# Fitting a nanobody to outer membrane porin F

A surface built from helices and strands poses a mixed chemical problem. Its greasy side chains favor burial, while its charges and backbone groups need new partners wherever a binder displaces water. Here that surface belongs to outer membrane porin F from an unclassified Bacteroidota bacterium, and the binder is a nanobody.

The target sequence, possibly a single domain: MKPESQMTLQQIIKLMNDYPTLQVEISGHTDTDGRDDYNQKLSETRAKSVVDYLISKGIAKTRLTYKGYGETKPIHPNTTAEGKAKNRRIEFRINSK

The starting nanobody: EVQLVESGGGLVQPGGSLRLSCAASGRISKDNFKGWYRQAPGKGRELVAGIFPNGIFKGYADSVKGRFTISRDNAKNTLYLQMNSLRPEDTAVYYCAFSPTKNVIFFFGMYGYWGQGTLVTVSS

In silico complex, binder last:
């Protein structure tokens, strides 16, 4: 995991510790390269790995969910290398309410 | 698409102050994460300060806590970073960033909307 990624995870841990009722979905996403079923599983596995890490740092499992979205929720066109790179991502989403 | 333009960087003596501004064009919801990152030479980009969704939490890296203050002016669609008691180790290119998706509070890498960066040099 890149150093800036570790800093980001540390900040989410701090946020969740400071706000104990906060519930978060860890959402995994891919670009459109590869098969759809592979991308679905990859995104789910990546999201789960982040959840497992947060649990290992003391965040209650009941405050975390994960979901893989595969390639189905692009935020940029998948027609360029830059757009694909931006679509390959993990999001930390506040669960509604 | 949102465009972000940082300003306010420069050369400053240790102990000095600077105020960075990030003007955004396009719609920025109160539910989008907003933050400042920095990248020192030879180092990775680190989160410095953020305003998190649900409006009441501001987060700071331990290295800047008590010295830096993040704020926003919704009428001007502008994010600010007030930097006080600057140290040579604060020398970096500072970037503002906005989450592209409502209710997303963190994301990894180059995801989201980023400005071009503004250089802050703290040197005697």

Every structure and binding effect here is computed rather than measured. Numbering is sequential along each chain, not by an antibody scheme. Each mutant is built on the running best, initially the starting nanobody, which has no reliable predicted placement on the target.

## F57Y/F108I

The F57Y/F108I mutant should bind the target more avidly than the starting design. A defined complex appears, with binder Tyr57, in the CDR2 loop, against target Tyr19. In CDR3, Ile108 meets target Ile90 and Phe92 and forms a backbone hydrogen bond with Ile90. Either change could be responsible, and both carry forward.

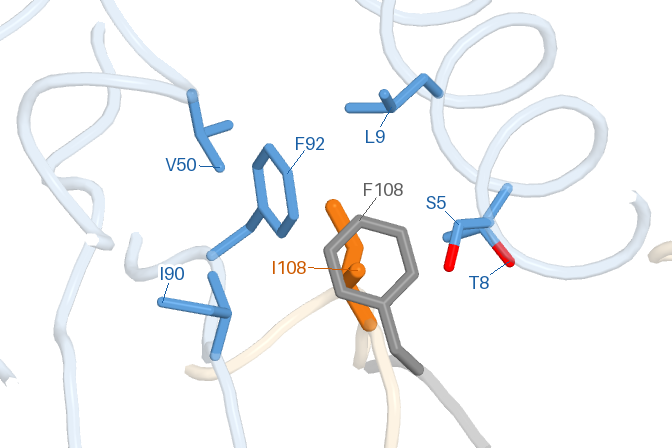
F108I near target Ile90 and Phe92, with the old side chain gray, the new one orange and target residues blue. The close-ups each come from a single predicted structure, whose polar contacts are dashed; the text goes by what most predictions agree on, which may be fewer bonds.

## V104R/F107H/M110E

The binder receives V104R/F107H/M110E, and the predicted outcome is a steep decline in binding. Its Val104 and Phe107 had rested against target Glu91, while Met110 had no steady partner. Arginine might seem a match for that glutamate, but this more polar loop yields no credible complex.

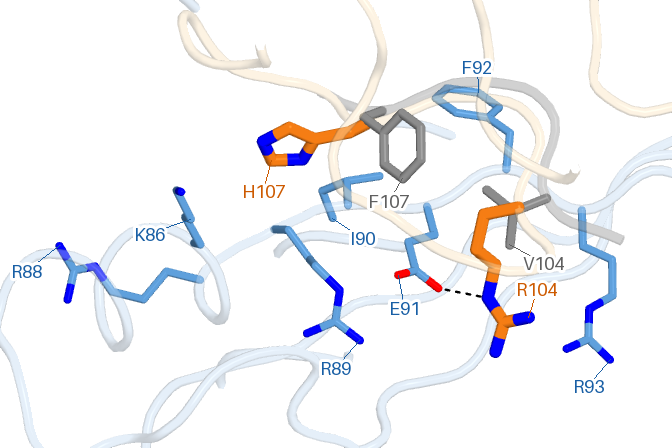
F107H and V104R beside target Glu91, Phe92 and Arg93.

## F52Y/P53L/F107L

With F52Y/P53L/F107L in place, the binder is predicted to outbind the running best. Its Tyr52 keeps the contact with target Leu15 and adds Ile94, which Leu53 touches as proline did. The nanobody shifts, and its residue 107 leaves target Glu91 for Thr8, Ile12 and Phe92, plausibly better company for a hydrophobic side chain. All three changes stay.

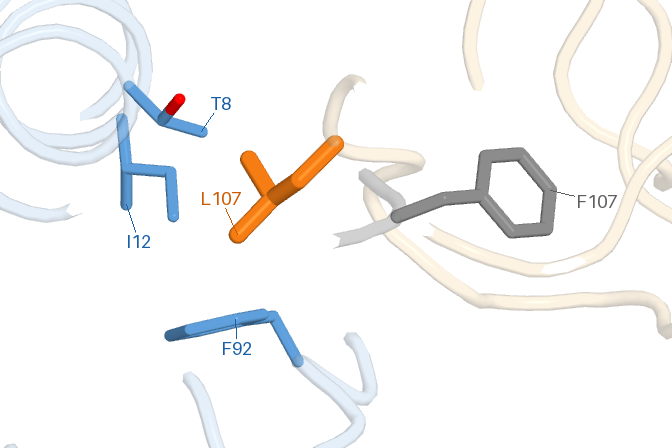
F107L among target Thr8, Ile12 and Phe92, with the old binder laid onto the new pose.

## F33P/F106Y/G109L

Predicted binding after F33P/F106Y/G109L is much stronger. None of the replaced residues had a steady target contact. Now the binder shifts again, its Tyr106 lying against target Ile75, Arg89 and Glu91 and its Leu109 backbone bonding to target Glu4. Binder Tyr52 also gains a hydrogen bond to target Gln11. Binder Pro33 stays off the interface, so any contribution is probably indirect. This becomes the running best.

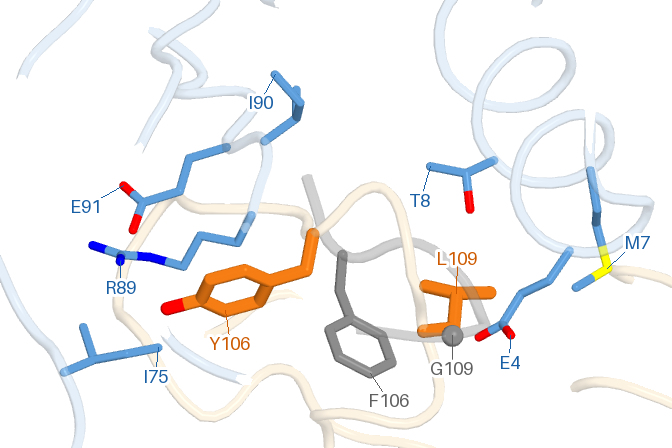
F106Y and G109L with target Glu4, Ile75, Arg89 and Glu91.

## Y57F/N103S/Y106R

The Y57F/N103S/Y106R mutant should bind far less avidly than the running best. It no longer docks convincingly. Binder Tyr57 had covered target Tyr19, Leu22 and Ile94, binder Asn103 had paired backbones with Ile94, and binder Tyr106 had lain across target Arg89 and Glu91. Any of the changes could be the cause.

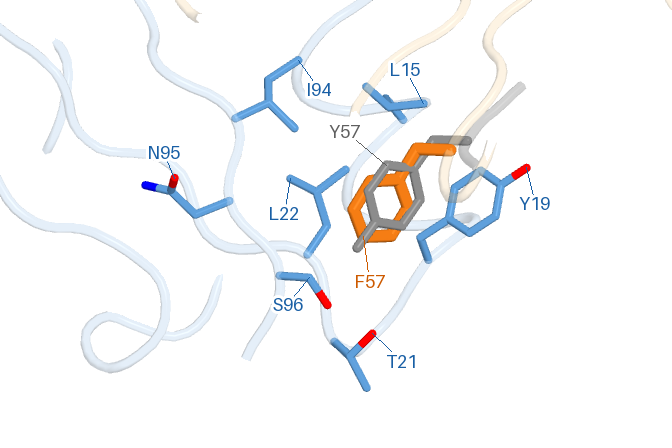
Y57F near target Tyr19, Leu22 and Ile94.

## Y57T/N103D/Y106F

The same positions take Y57T/N103D/Y106F, and the computed result is a large drop in binding. Again no dependable complex forms. The binder loses a ring beside target Tyr19, gains a charge near Ile94 and sheds a hydroxyl from the ring beside Arg89, and these effects cannot be separated.

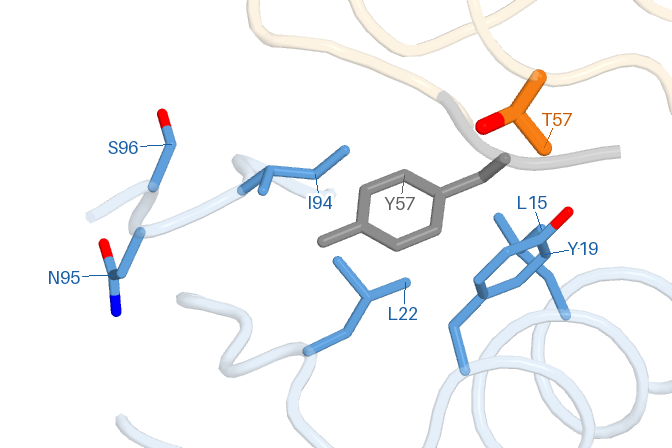
Y57T beside target Leu15, Tyr19 and Leu22.

## L109V/Y111W

Carrying L109V/Y111W, the binder is expected to fall far short of the running best. Its Val109 touches target Met7 but lacks the backbone bond to Glu4. Its Trp111 still rests on target Lys86, but loses tyrosine's hydrogen bond to the Ala85 backbone. Nonpolar contact may be poor compensation for those bonds.

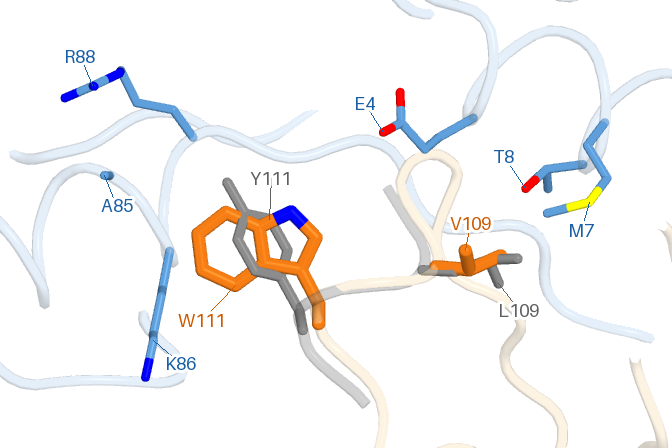
Y111W and L109V with target Glu4, Met7, Ala85 and Lys86.

## N103V

Modelled binding after N103V alone is much weaker. Binder Val103 leans on target Arg93, and the backbone pairing with Ile94 disappears, as does the bond from binder Tyr52 to target Gln11. Asparagine may support a loop shape that permits the pairing: a side chain can matter even when the backbone makes the contact.

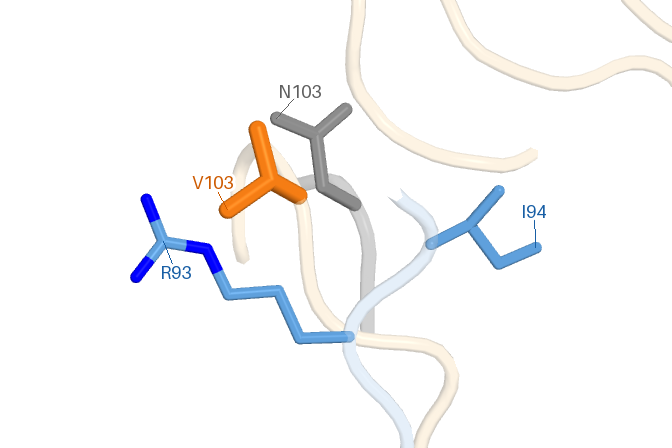
N103V beside target Arg93 and Ile94.

## G59V/I105L/Y111R

The G59V/I105L/Y111R mutant should bind less avidly than the running best. The binder shifts, and its Val59 reaches target Tyr19. Its Leu105 touches target Ile12 and Phe92 but lacks isoleucine's backbone pairing with Phe92, while its Arg111 lets go of target Ala85 and Lys86. The new contacts apparently do not repay these losses.

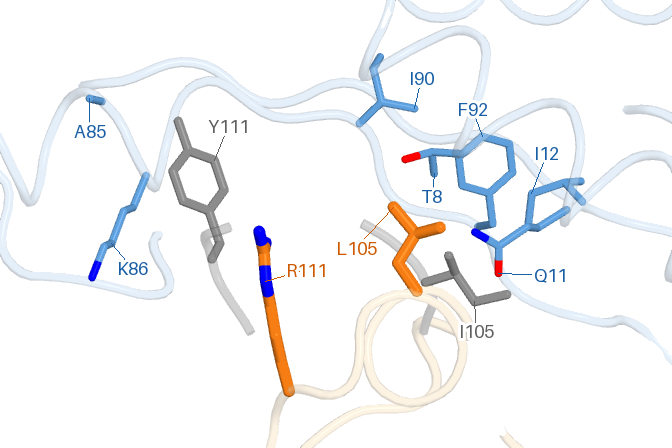
I105L and Y111R with target Ile12, Ala85, Lys86 and Phe92.

## I108S

A single change, I108S, is made to the binder, and predicted binding improves. After the earlier shifts, its Ile108 only grazed target Glu4 and Ser5. Serine hydrogen-bonds to Glu4, suggesting that a small hydroxyl group suits this polar spot. Binder Tyr111 also gains a bond to the backbone of target Lys86. The serine is kept.

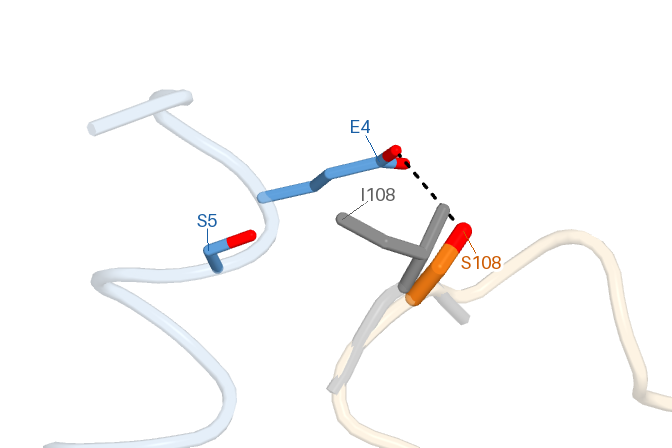
I108S next to target Glu4 and Ser5.

## L53V/N103L/I105Y

With L53V/N103L/I105Y, the binder is predicted to underperform the running best by a wide margin. Its Val53 loses target Ile94 and Ser96, and its residues 103 and 105 give up their backbone pairings. Binder Val104 now pairs with target Phe92, while Tyr105 sits on target Arg89 and Glu91. The loop seems to have slipped along the strand.

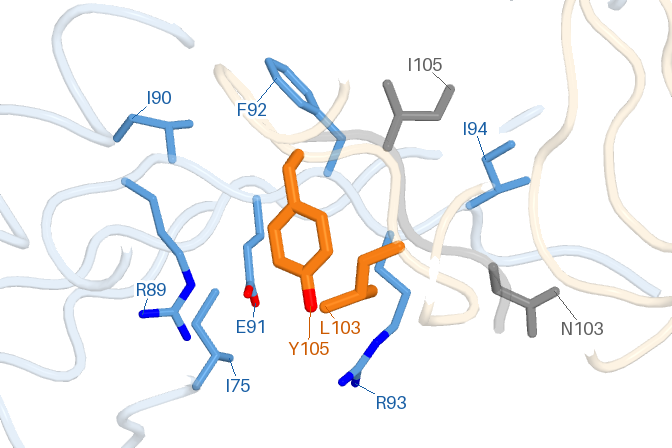
I105Y and N103L along the target strand from Arg89 to Ile94.

## Y52N/I105T/Y111R

Binding after Y52N/I105T/Y111R is computed to be far weaker. No trustworthy placement remains. The replaced residues had covered target Leu15, Ile12 and Ile75, respectively, and each also made hydrogen bonds. More polar substitutes probably serve those greasy patches poorly.

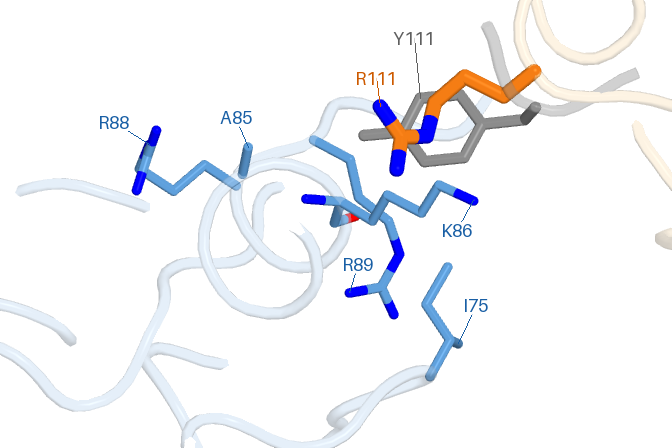
Y111R near target Ile75, Lys86 and Arg88, with the mutant laid onto the earlier pose.

## Y52F/K102P/V104A

The Y52F/K102P/V104A mutant should hold the target much less tightly than the running best. Binder Phe52 still covers target Leu15 and Ile94 but has no hydroxyl for Gln11. Binder Ala104 retains target Glu91 and loses Arg93. Proline replaces a lysine that only brushed the target, though it might constrain the loop.

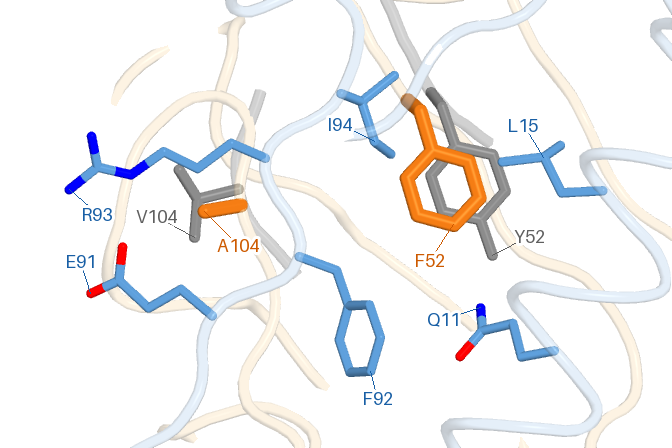
Y52F and V104A with target Gln11, Leu15, Glu91 and Arg93.

## Y57L/L107N/Y111I

The binder takes Y57L/L107N/Y111I, and the modelled outcome is a sharp decline. Its Leu107 had nestled among target Ser5, Thr8, Leu9, Ile90 and Phe92, whereas asparagine hardly engages, perhaps because an amide is costly to bury there. Binder Ile111 loses the bonds to the backbone of target Lys86 and Arg88. Binder Leu57 keeps target Tyr19 and Leu22, but not Ile94.

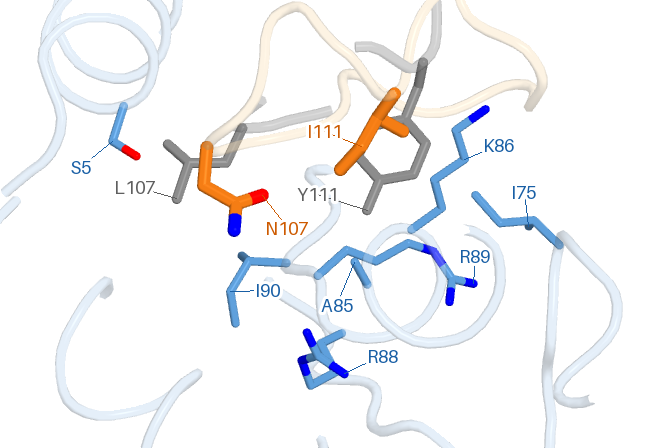
L107N and Y111I with target Ser5, Lys86, Arg88 and Ile90.

## Y106V/L107N

With Y106V/L107N in place, the binder is expected to trail far behind the running best. Its Val106 takes over much of Leu107's site, including the backbone pairing with target Ile90, while its Asn107 moves to target Lys86 and Arg89. Binder Asn103 loses its pairing with target Ile94. Refilling the hydrophobic site apparently costs the loop its alignment.

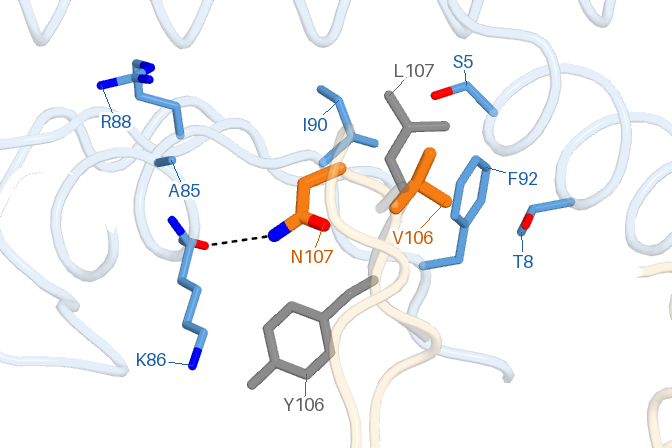
L107N and Y106V near target Thr8, Lys86, Ile90 and Phe92, with the old binder laid onto the new pose.

## I56R/K58T/Y111A

Predicted binding after I56R/K58T/Y111A is much weaker. Binder Arg56 gains target Lys97, and binder Thr58 preserves a backbone bond to target Tyr19. Binder Ala111 bonds through its backbone to target His76 but abandons Ile75, Lys86, Arg88 and Arg89. Losing the tyrosine is a plausible cause, though it is not tested alone.

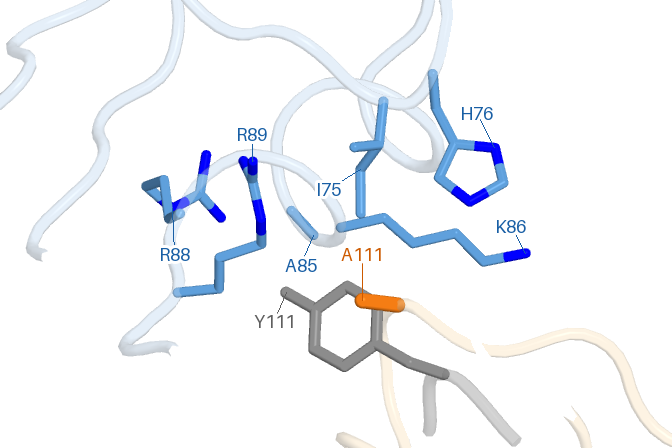
Y111A among target Ile75, His76, Lys86 and Arg89.

## D31T/K58T/G112Y

The D31T/K58T/G112Y mutant should bind more avidly than the running best. Binder Thr58 keeps its backbone bond to target Tyr19 and adds another hydrogen bond to it. Binder residues 31 and 112 have no steady contact before or after, but may act indirectly. Since K58T also appeared in the previous mutant, it is no guarantee of a gain. All three changes carry forward.

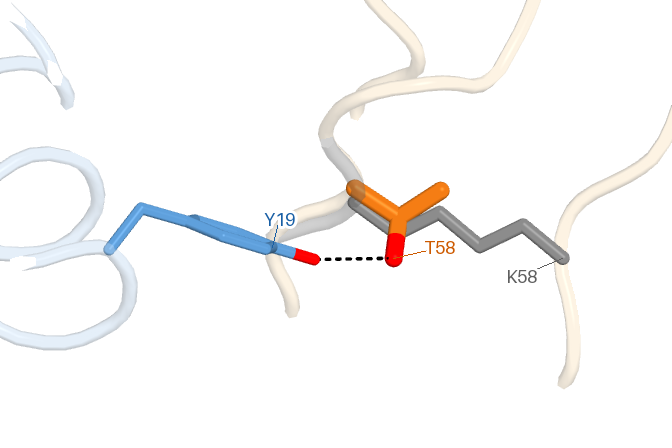
K58T beside target Tyr19.

## Y57I/Y106L/L109R

The changes Y57I/Y106L/L109R are made, and predicted binding stays about the same. Binder Ile57 still covers target Tyr19 and Leu22, Leu106 still meets target Glu91, and Arg109 keeps the backbone bond to target Glu4. These contacts seem not to require the previous side chains. With no clear gain, the running best stands.

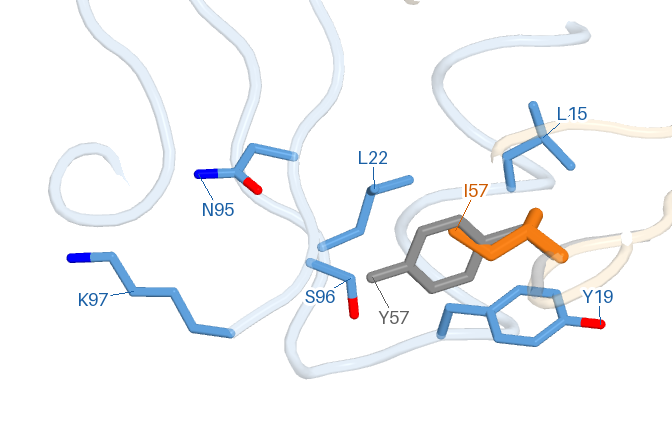
Y57I beside target Leu15, Tyr19 and Leu22.

## What this target wants

The best design combines F57Y, F52Y/P53L/F107L, F33P/F106Y/G109L, serine at 108 and D31T/K58T/G112Y. It has a confidently modelled interface and is predicted to bind far better than the start.

Its sequence: EVQLVESGGGLVQPGGSLRLSCAASGRISKTNPKGWYRQAPGKGRELVAGIYLNGIYTGYADSVKGRFTISRDNAKNTLYLQMNSLRPEDTAVYYCAFSPTKNVIYLSLMYYYWGQGTLVTVSS

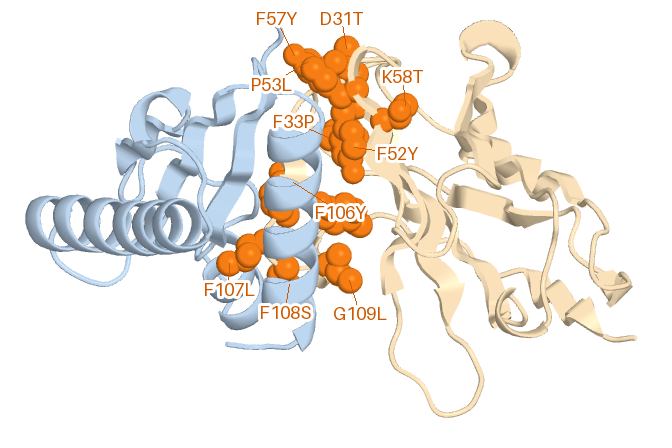
The final complex, with the target pale blue, the binder pale orange and side chains that differ from the start as orange spheres.

The predictions favor a CDR3 aligned along the target's strand, with binder Asn103, Ile105 and Leu107 pairing backbones with target Ile94, Phe92 and Ile90, respectively. They prefer asparagine at 103 and aliphatic side chains at 105 and 107, which reach toward the target's helix. Further along, they favor a small polar Ser108 for target Glu4, and a Tyr111 that both covers target Ile75 and bonds to the backbone of Lys86 and Arg88.

In CDR2, they favor Tyr52 for target Gln11 and Leu15, Leu53 for target Ile94, and Thr58 for target Tyr19. The binder's framework contributes too: Tyr37 and Leu47 cover target Met7, while Asp62 and Lys65 form salt bridges with target Lys14 and Asp18. Binder positions 57, 106 and 109 allow some latitude, together accepting isoleucine, leucine and arginine.

The predictions disfavor replacing binder Asn103, Tyr52 or Tyr111, putting polar residues at 105 or 107, and sliding the loop out of its final alignment. Only N103V and I108S are tested alone, so the other preferences are inferences from grouped changes and modelled contacts.